Replacements in an antibody Fv modelled against a DUF1844 domain-containing protein

Target, from unclassified Candidatus Omnitrophota: MVEETGLPEPTFAAFLSSLSMQAMMALGELPIPGTNQRREDLEQARYLIDTLGLLQQKTQGNLTPEESQFLENALYELRMRYTQRLQASIPPPPGEPRR

Starting Fv, numbered sequentially along each chain: VH: QVQLVQSGAEVKKPGSSVKVSCKASGGLSDPEFISWVRQAPGQGLEWMGWILTTFRFANYAQKFQGRVIITADESSNTAYMELNSLKSEDTAVYYCAKLDFILDASLPPIYLLGMDIWGQGTMVTVSS VL: DIVLTQTPLSLPVSLGDQASISCRSSQSLVYSGGGNLLHWYLQKPGQSPKLLIYKASNRASGVPDRFSGSGSGTDFTLKISRVEAEDLGVYFCSQTLSFDDITFGAGTKLELK

This is the structural model for those sequences.
């Protein structure tokens, strides 16, 4: 008996949504699946955001207006949050106690 | 405990448009899928589309493509569904619902689950 | 287009009966995690739909254990072990395997004889 596949038909909407949500999770902006925990991994976040940027570049001229707008919005939102998280990781000014 | 609260009932003439709001009482700070489903009197459920809120990415059922616009405003924690060129067969209760998902880190498709939280519904009557 | 066919469309019962509702999919609903992306809702008269079962067999929060879901691939069943008055209404199955084309069954009305 041939085993049924567990993979859905790929769609660009699912692919882009998946990458964008994984970037949010890596930013600590979305709980880890199956938990209430949030974990920040700024290296992974940057990699995923840069990958979305590469996708935007490589798909230029071949997206629907909706897909193009989605990538633009996603990169804007993710880059803003990445910068905010990176700034929060900068050590306190000199003279502040560490605890 | 999230609640979805929809705008009130509307009576519309054929050819006009309607815009139904859906406010999330717990906010929309996390990215979420908000789905829109309608139900004509005495009939079943019909999916219209969803929006991925933070990224404002909407996806529509083919039947409604070109007539429906789904949007979200994070500052007001509100999603909207606008249906244009109304006809009498668009008379229905319109629901918003939060659509759960699985994010599969080992194979990067995202999987949609059930609609766990529903708004109370908005009756839209289209009559001449 | 994934078509869901529910049977029966109307199910008359007496309180305390066992009830069984079928949902058949035009294609397999198995996903890579080994489960099935088939969900069940109850819509009581005058109310919004309520999620009962997700991924074929998992009860949603607050759903009594008299509700159970089973099946795999294309054939799914919702069972109610002892029907109570609050269980009356219309039951819908729904699939989310298609990311961009969510569909519902036509519904099964559970009603008193």
């Amino acid at each position: 008996m041939v085993e049924e596949t567990g993979l859905p038909e790929p769609t660009f909407a699912a692919f882009l949504s998946s990458l964008s949500m994984q970037a949010m999770m890596a930013l600590g902006e979305l709980p880890i699946p199956g938990t209430n925990q949030r974990r920040e991994d700024l290296e992974q976040a940057r990699y995923l955001i840069d990958t979305l940027g590469l996708l935007q570049q490589k798909t230029q001229g071949n997206l629907t207006p909706e897909e193009s707008q989605f990538l633009e919005n996603a990169l804007y939102e993710l880059r803003m949050r990445y910068t905010q998280r990176l700034q929060a990781s900068i050590p306190p000014p000199p003279g502040e106690p560490r605890r | 405990q999230v609640q979805l609260v929809q705008s009130g009932a509307e009576v519309k003439k054929p050819g006009s448009s309607v815009k139904v709001s859906c406010k999330a009482s717990g906010g929309l700070s996390d990215p979420e899928f908000i789905s829109w489903v309608r139900q004509a009197p005495g009939q079943g459920l019909e999916w219209m589309g969803w929006i991925l809120t933070t990224f404002r990415f909407a996806n529509y059922a083919q039947k409604f493509q070109g007539r429906v616009i789904i949007t979200a405003d994070e500052s007001s924690n509100t999603a909207y569904m606008e249906l244009n060129s109304l006809k009498s067969e668009d008379t229905a209760v319109y629901y918003c619902a939060k659509l759960d998902f699985i994010l599969d880190a080992s194979l990067p498709p995202i999987y949609l689950l059930g609609m766990d939280i529903w708004g109370q519904g908005t009756m839209v009557t289209v009559s001449s | 287009d994934i078509v869901l066919t529910q049977t029966p469309l109307s199910l008359p019962v007496s309180l305390g009966d066992q009830a069984s509702i079928s949902c058949r999919s035009s294609q397999s609903l198995v996903y890579s995690g080994g489960g099935n992306l088939l969900h069940w809702y109850l819509q009581k008269p005058g109310q919004s739909p309520k999620l009962l079962i997700y991924k074929a067999s998992n009860r949603a929060s607050g759903v009594p254990d008299r509700f159970s879901g089973s099946g795999s691939g294309t054939d799914f069943t919702l069972k109610i072990s002892r029907v109570e008055a609050e269980d009356l209404g219309v039951y819908f199955c729904s699939q989310t395997l298609s990311f961009d084309d969510i569909t519902f069954g036509a519904g099964t009305k559970l009603e008193l004889k």

All structures and effects described here were predicted by a model, and none was checked by experiment.

Heavy P31S+R56F was disfavored by the calculation, and the starting design remained the parent. Serine gave up proline's contacts with target M21, M24 and L30, while phenylalanine could not reproduce arginine's hydrogen bond to target N73 or its salt bridge to E77. The heavy D30 salt bridge to target R38 also disappeared.

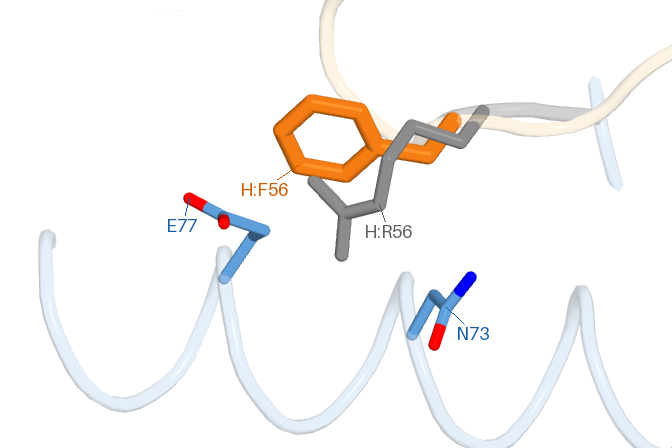
Heavy R56F beside target N73 and E77, with the old side chain gray, the new one orange and target residues blue. Dashes in these pictures mark polar contacts in a single prediction; some don't hold up in repeat predictions, and the text doesn't count them.

Heavy F57H+A105P improved the modelled interface and became the parent. Histidine kept phenylalanine's contacts with target A13 and F70, and proline brushed target Q22 and M25. Proline may have stiffened CDR-H3, but such small contact changes did not explain the gain.

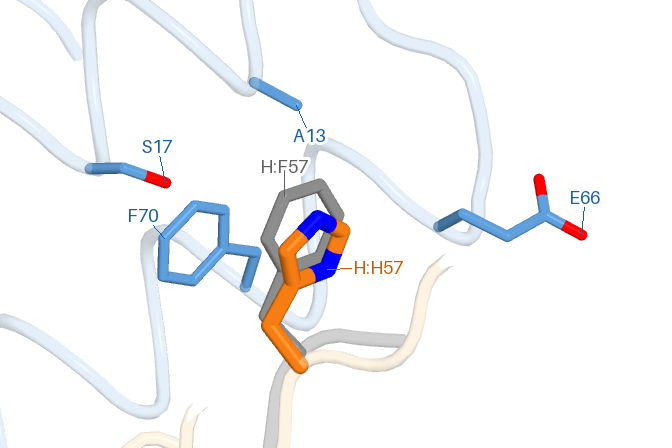
Heavy F57H with target A13, S17, E66 and F70.

Predicted affinity fell with heavy T54Y + light L97N, which was dropped. Tyrosine kept threonine's contact with target E77, reached M24 and hydrogen-bonded to R81, but heavy R56 lost its bond to target N73. The polar asparagine lay against target P8, whereas leucine had met G6. The losses apparently outweighed the added contacts.

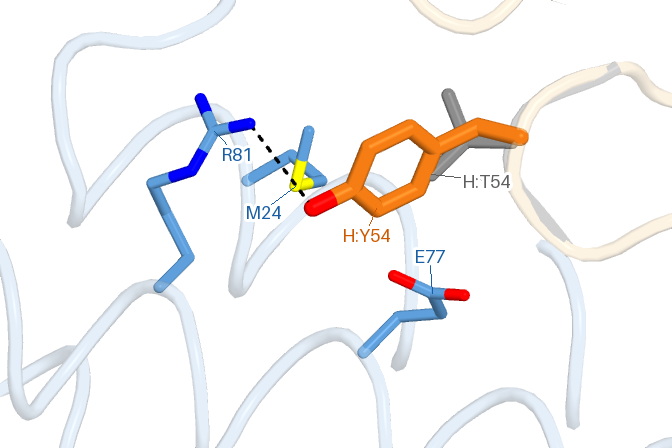
Heavy T54Y with target M24, E77 and R81.

Heavy L52P+I110V + light L97E was strongly disfavored and discarded. No reliable complex emerged, so new contacts could not be assigned. In the parent, heavy L52 had touched target M21 and F70, heavy I110 target S17, S18 and M21, and light L97 target G6. Proline might have distorted the base of CDR-H2, though the shorter valine or the new charge could also have contributed.

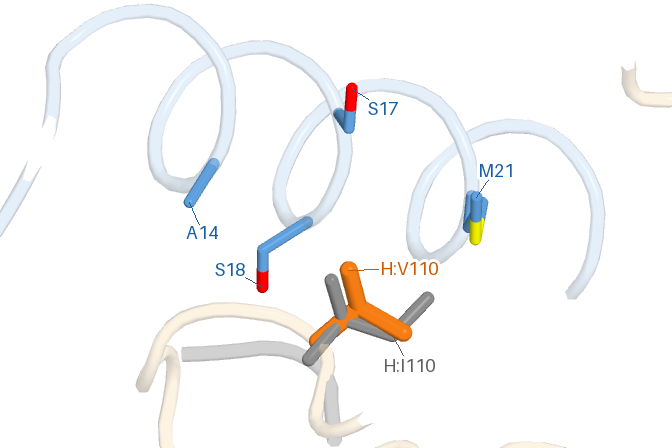
Heavy I110V with target A14, S17, S18 and M21.

The modelled interface deteriorated with heavy H57M+P105F, so the parent stood. Methionine stayed against target F70 but traded A13 for A74. Phenylalanine rested on target M25, which proline had only grazed. This mutant altered both recently adopted residues, suggesting that at least one mattered.

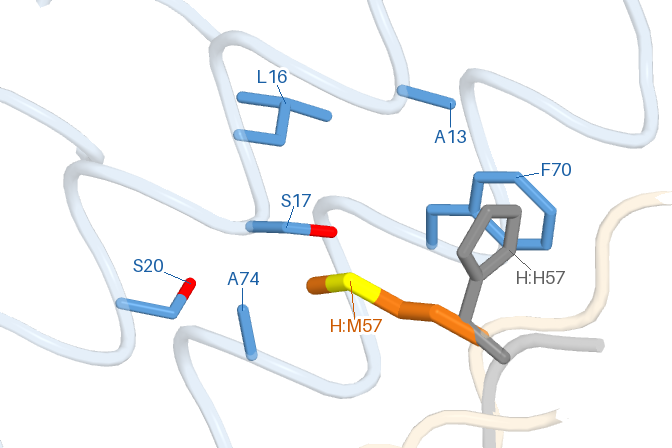
Heavy H57M near target A13, F70 and A74.

Heavy L103R + light D100E was predicted to be deleterious and was not kept. Arginine retained leucine's contacts with target M21 and M25 but exchanged Q22 for P33. The longer glutamate gained a hydrogen bond to target T11. Placing a charge against the methionines plausibly cost more than that bond returned.

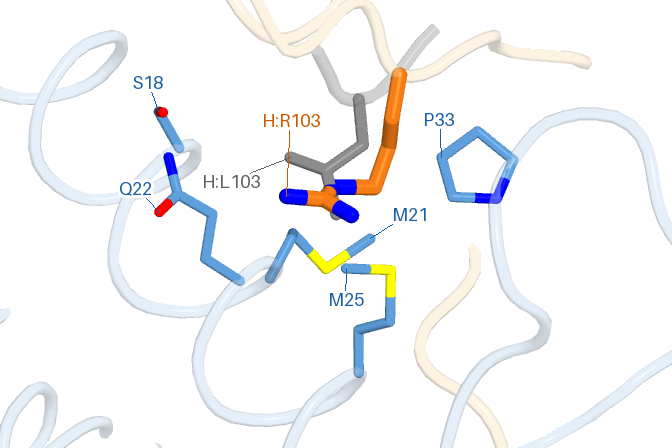
Heavy L103R with target M21, Q22, M25 and P33.

Light L97M+F99I was predicted to be neutral, leaving the parent unchanged. Methionine met target G6 as leucine had, and isoleucine took over phenylalanine's contact with target A14. Both replacements preserved nonpolar character.

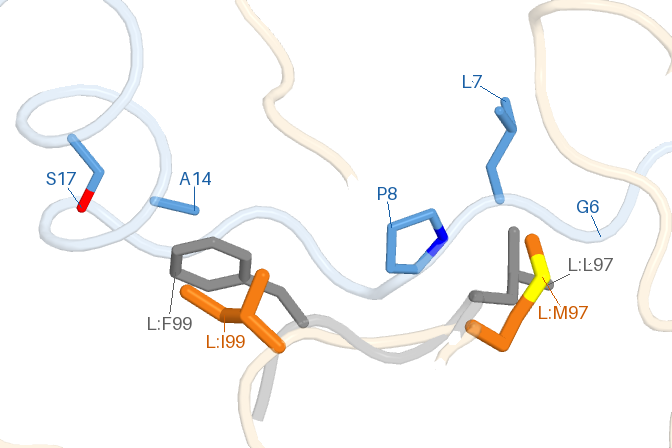
Light L97M+F99I near target G6, P8 and A14.

Predicted affinity held steady with heavy F33Y+F55Y, which was not adopted. Heavy position 33 remained peripheral to target M21. Heavy Y55 kept most of phenylalanine's site among target S20, M24, F70, A74 and E77, losing L78 but gaining M21 and a hydrogen bond to the S20 backbone. The bond may merely have repaid the cost of burying a hydroxyl.

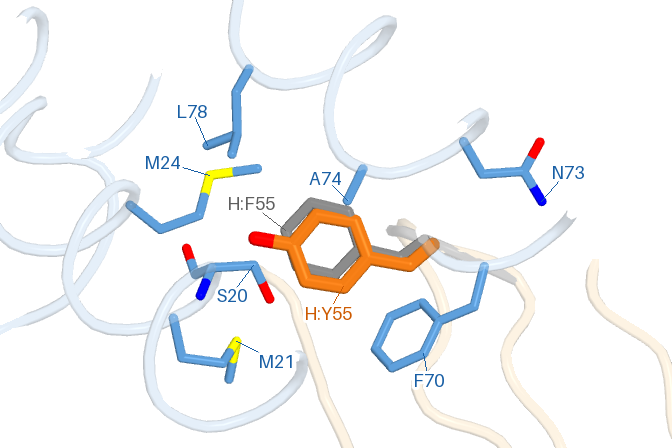
Heavy F55Y among target S20, M21, M24, F70, A74 and L78.

Heavy D30N+L107D made no appreciable difference to the calculation and was set aside. Asparagine lost the salt bridge to target R38, and heavy position 107 had no lasting target contact before or after. The bridge therefore seemed dispensable, perhaps because target E29 lay nearby and opposed the aspartate's charge.

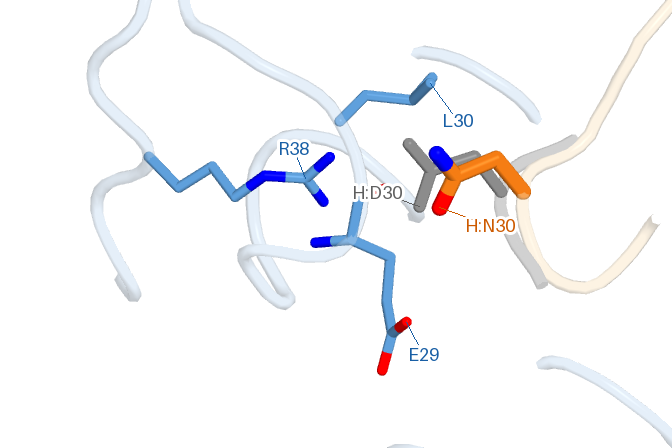
Heavy D30N with target E29, L30 and R38.

The calculation favored heavy P108G + light V30L, the next parent. Proline had only skimmed target S18, whereas the glycine backbone hydrogen-bonded to it, perhaps helped by greater flexibility. Leucine preserved valine's main-chain bond with target G6 and extended to E3. Either replacement could have supplied the gain.

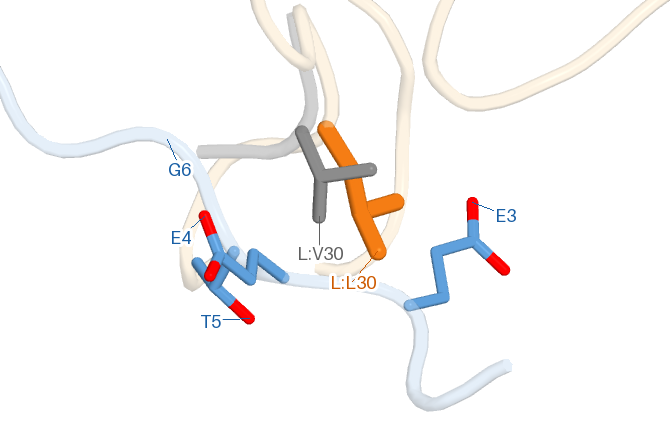
Light V30L along target E3, E4, T5 and G6.

Predicted affinity fell sharply with heavy F55I+I110H+Y111W, which was rejected. Heavy I55 reached only target A74 and E77, abandoning S20, M24, F70, L78 and the backbone bond to N73. Histidine kept target S17 but lost S18 and M21, while tryptophan stayed against P8. The short, branched isoleucine probably left the space between the target helices underfilled, though it was not tested alone.

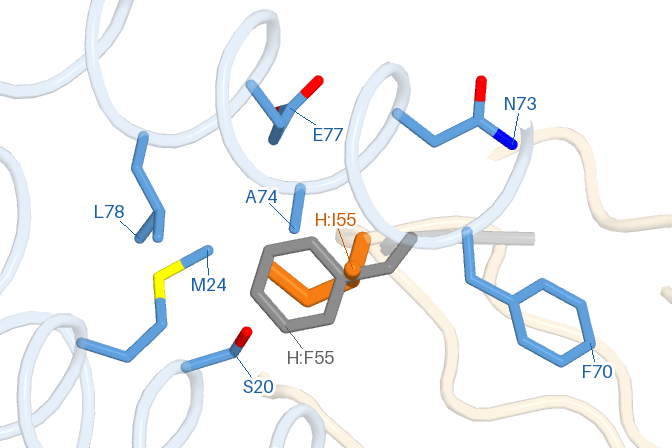
Heavy F55I with target S20, M24, F70, A74, E77 and L78.

Heavy G108Y+P109Y + light L97W was predicted to be beneficial and was carried forward. Heavy Y108 gave up glycine's bond to target S18 but reached F15 and L19. Heavy Y109 kept proline's contact with target P8, added A14 and supplied a backbone bond to S18. Light W97 lay against target P8 instead of G6. Together the rings appeared to cover more nonpolar surface, although heavy I110 withdrew from target S17 and S18.

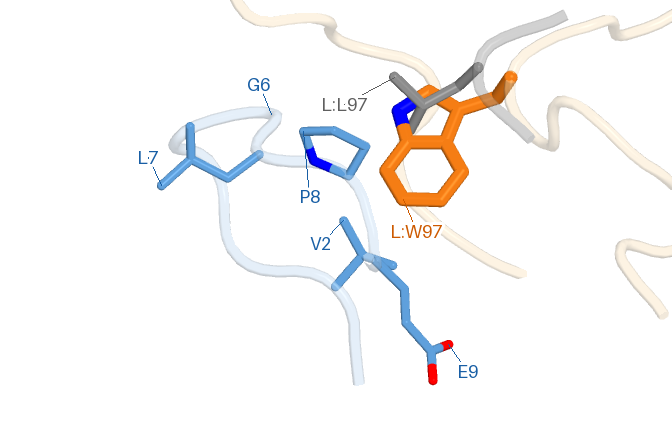
Light L97W near target G6, L7, P8 and E9.

Heavy P31A+F55M + light S28P left the modelled interface about as good as before, and the parent was retained. Methionine reproduced phenylalanine's contacts, suggesting that reach mattered more than aromaticity. Alanine lost target M21, M24 and L30, and light position 28 stayed marginal. Heavy D30 again lost target R38 and heavy R56 its bond to target N73, which by inference pointed to the E77 salt bridge as the costlier loss in heavy P31S+R56F.

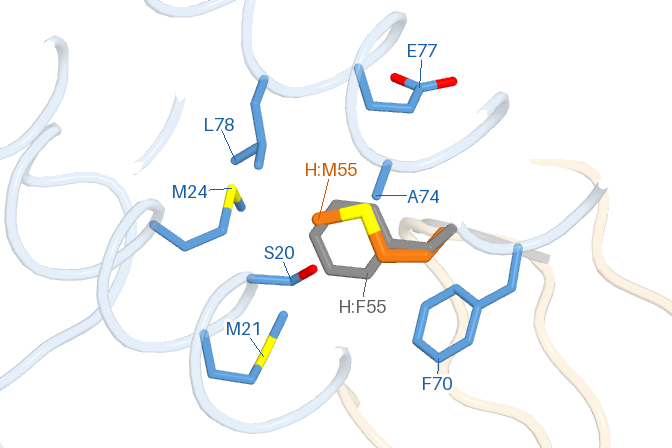
Heavy F55M among target S20, M24, F70, A74, E77 and L78.

For light L30D+Y31T the predicted effect was neutral, and neither replacement was kept. Both old residues had only grazed the target's N-terminal loop. Aspartate settled against target T5 and threonine stayed loosely near T5 and G6, consistent with a permissive edge.

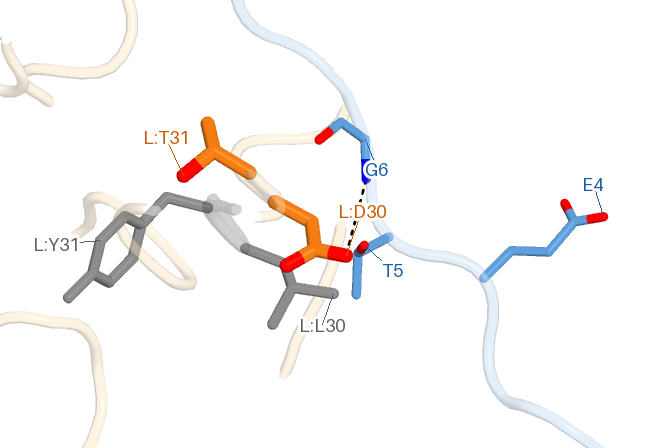
Light L30D+Y31T beside target E4, T5 and G6.

The modelled interface deteriorated greatly with heavy L52F+T54W+F101G, which was abandoned. Heavy F52 kept target M21 and added S17, and heavy W54 moved from target E77 to M24. Glycine removed the ring that had covered target M21 and L30, and heavy P31 lost target M21 and M24. Crowding in CDR-H2 and a gap in CDR-H3 were both plausible causes.

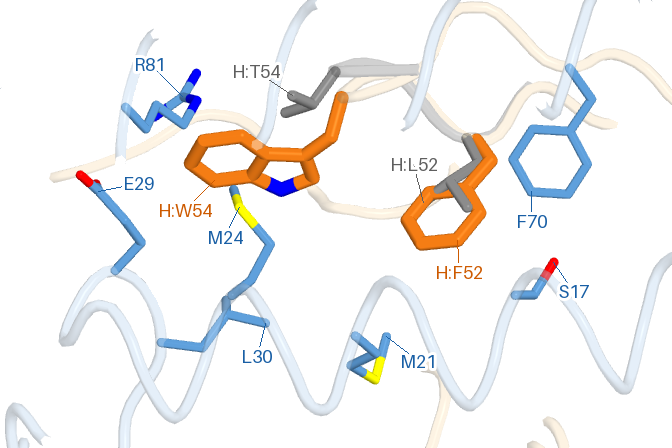
Heavy L52F+T54W near target S17, M21 and M24.

Heavy D30H+H57A + light F99L lowered predicted affinity and was not taken up. Heavy H30 lost the R38 salt bridge, alanine still touched target F70, and leucine kept target A14 but lost A13. Since the bridge had seemed dispensable, the smaller side chains were likelier causes.

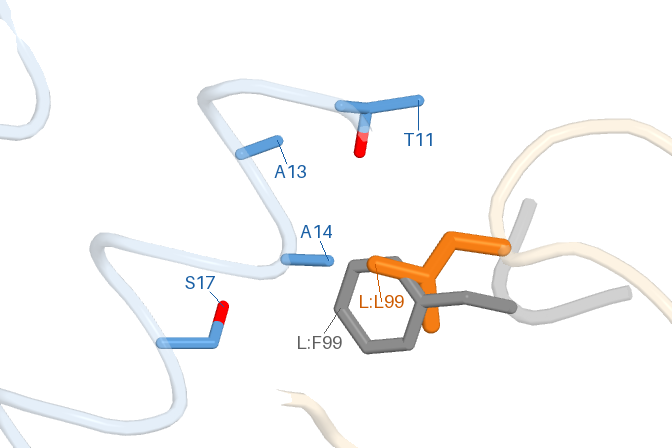
Light F99L with target T11, A13, A14 and S17.

The best design carried heavy F57H+A105P+P108Y+P109Y and light V30L+L97W, and its predicted affinity was far above that of the start.

Final Fv: VH: QVQLVQSGAEVKKPGSSVKVSCKASGGLSDPEFISWVRQAPGQGLEWMGWILTTFRHANYAQKFQGRVIITADESSNTAYMELNSLKSEDTAVYYCAKLDFILDPSLYYIYLLGMDIWGQGTMVTVSS VL: DIVLTQTPLSLPVSLGDQASISCRSSQSLLYSGGGNLLHWYLQKPGQSPKLLIYKASNRASGVPDRFSGSGSGTDFTLKISRVEAEDLGVYFCSQTWSFDDITFGAGTKLELK

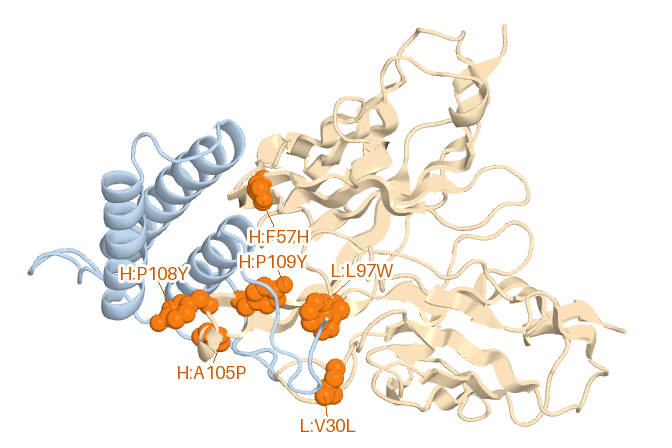
The final complex, with the target pale blue, the binder pale orange and side chains differing from the start as orange spheres.

Overall, the predictions favored broad nonpolar coverage of this target's helices. Heavy position 55 suited phenylalanine, tyrosine or methionine, each spanning target M24, F70 and A74. Heavy L52, F101 and L103 covered target M21, heavy H57 met target F70, and heavy R56 complemented target E77. The aromatic set of heavy Y108, heavy Y109 and light W97 was favored against target P8, A14, F15 and L19. Heavy D30 and light positions 28, 30 and 31 appeared tolerant.

The calculation disfavored mutants with isoleucine at heavy 55, proline or phenylalanine at heavy 52, large rings at heavy 54, glycine at heavy 101, arginine at heavy 103, valine or histidine at heavy 110, or asparagine or glutamate at light 97. Because every mutant combined replacements, these individual preferences remained inferences.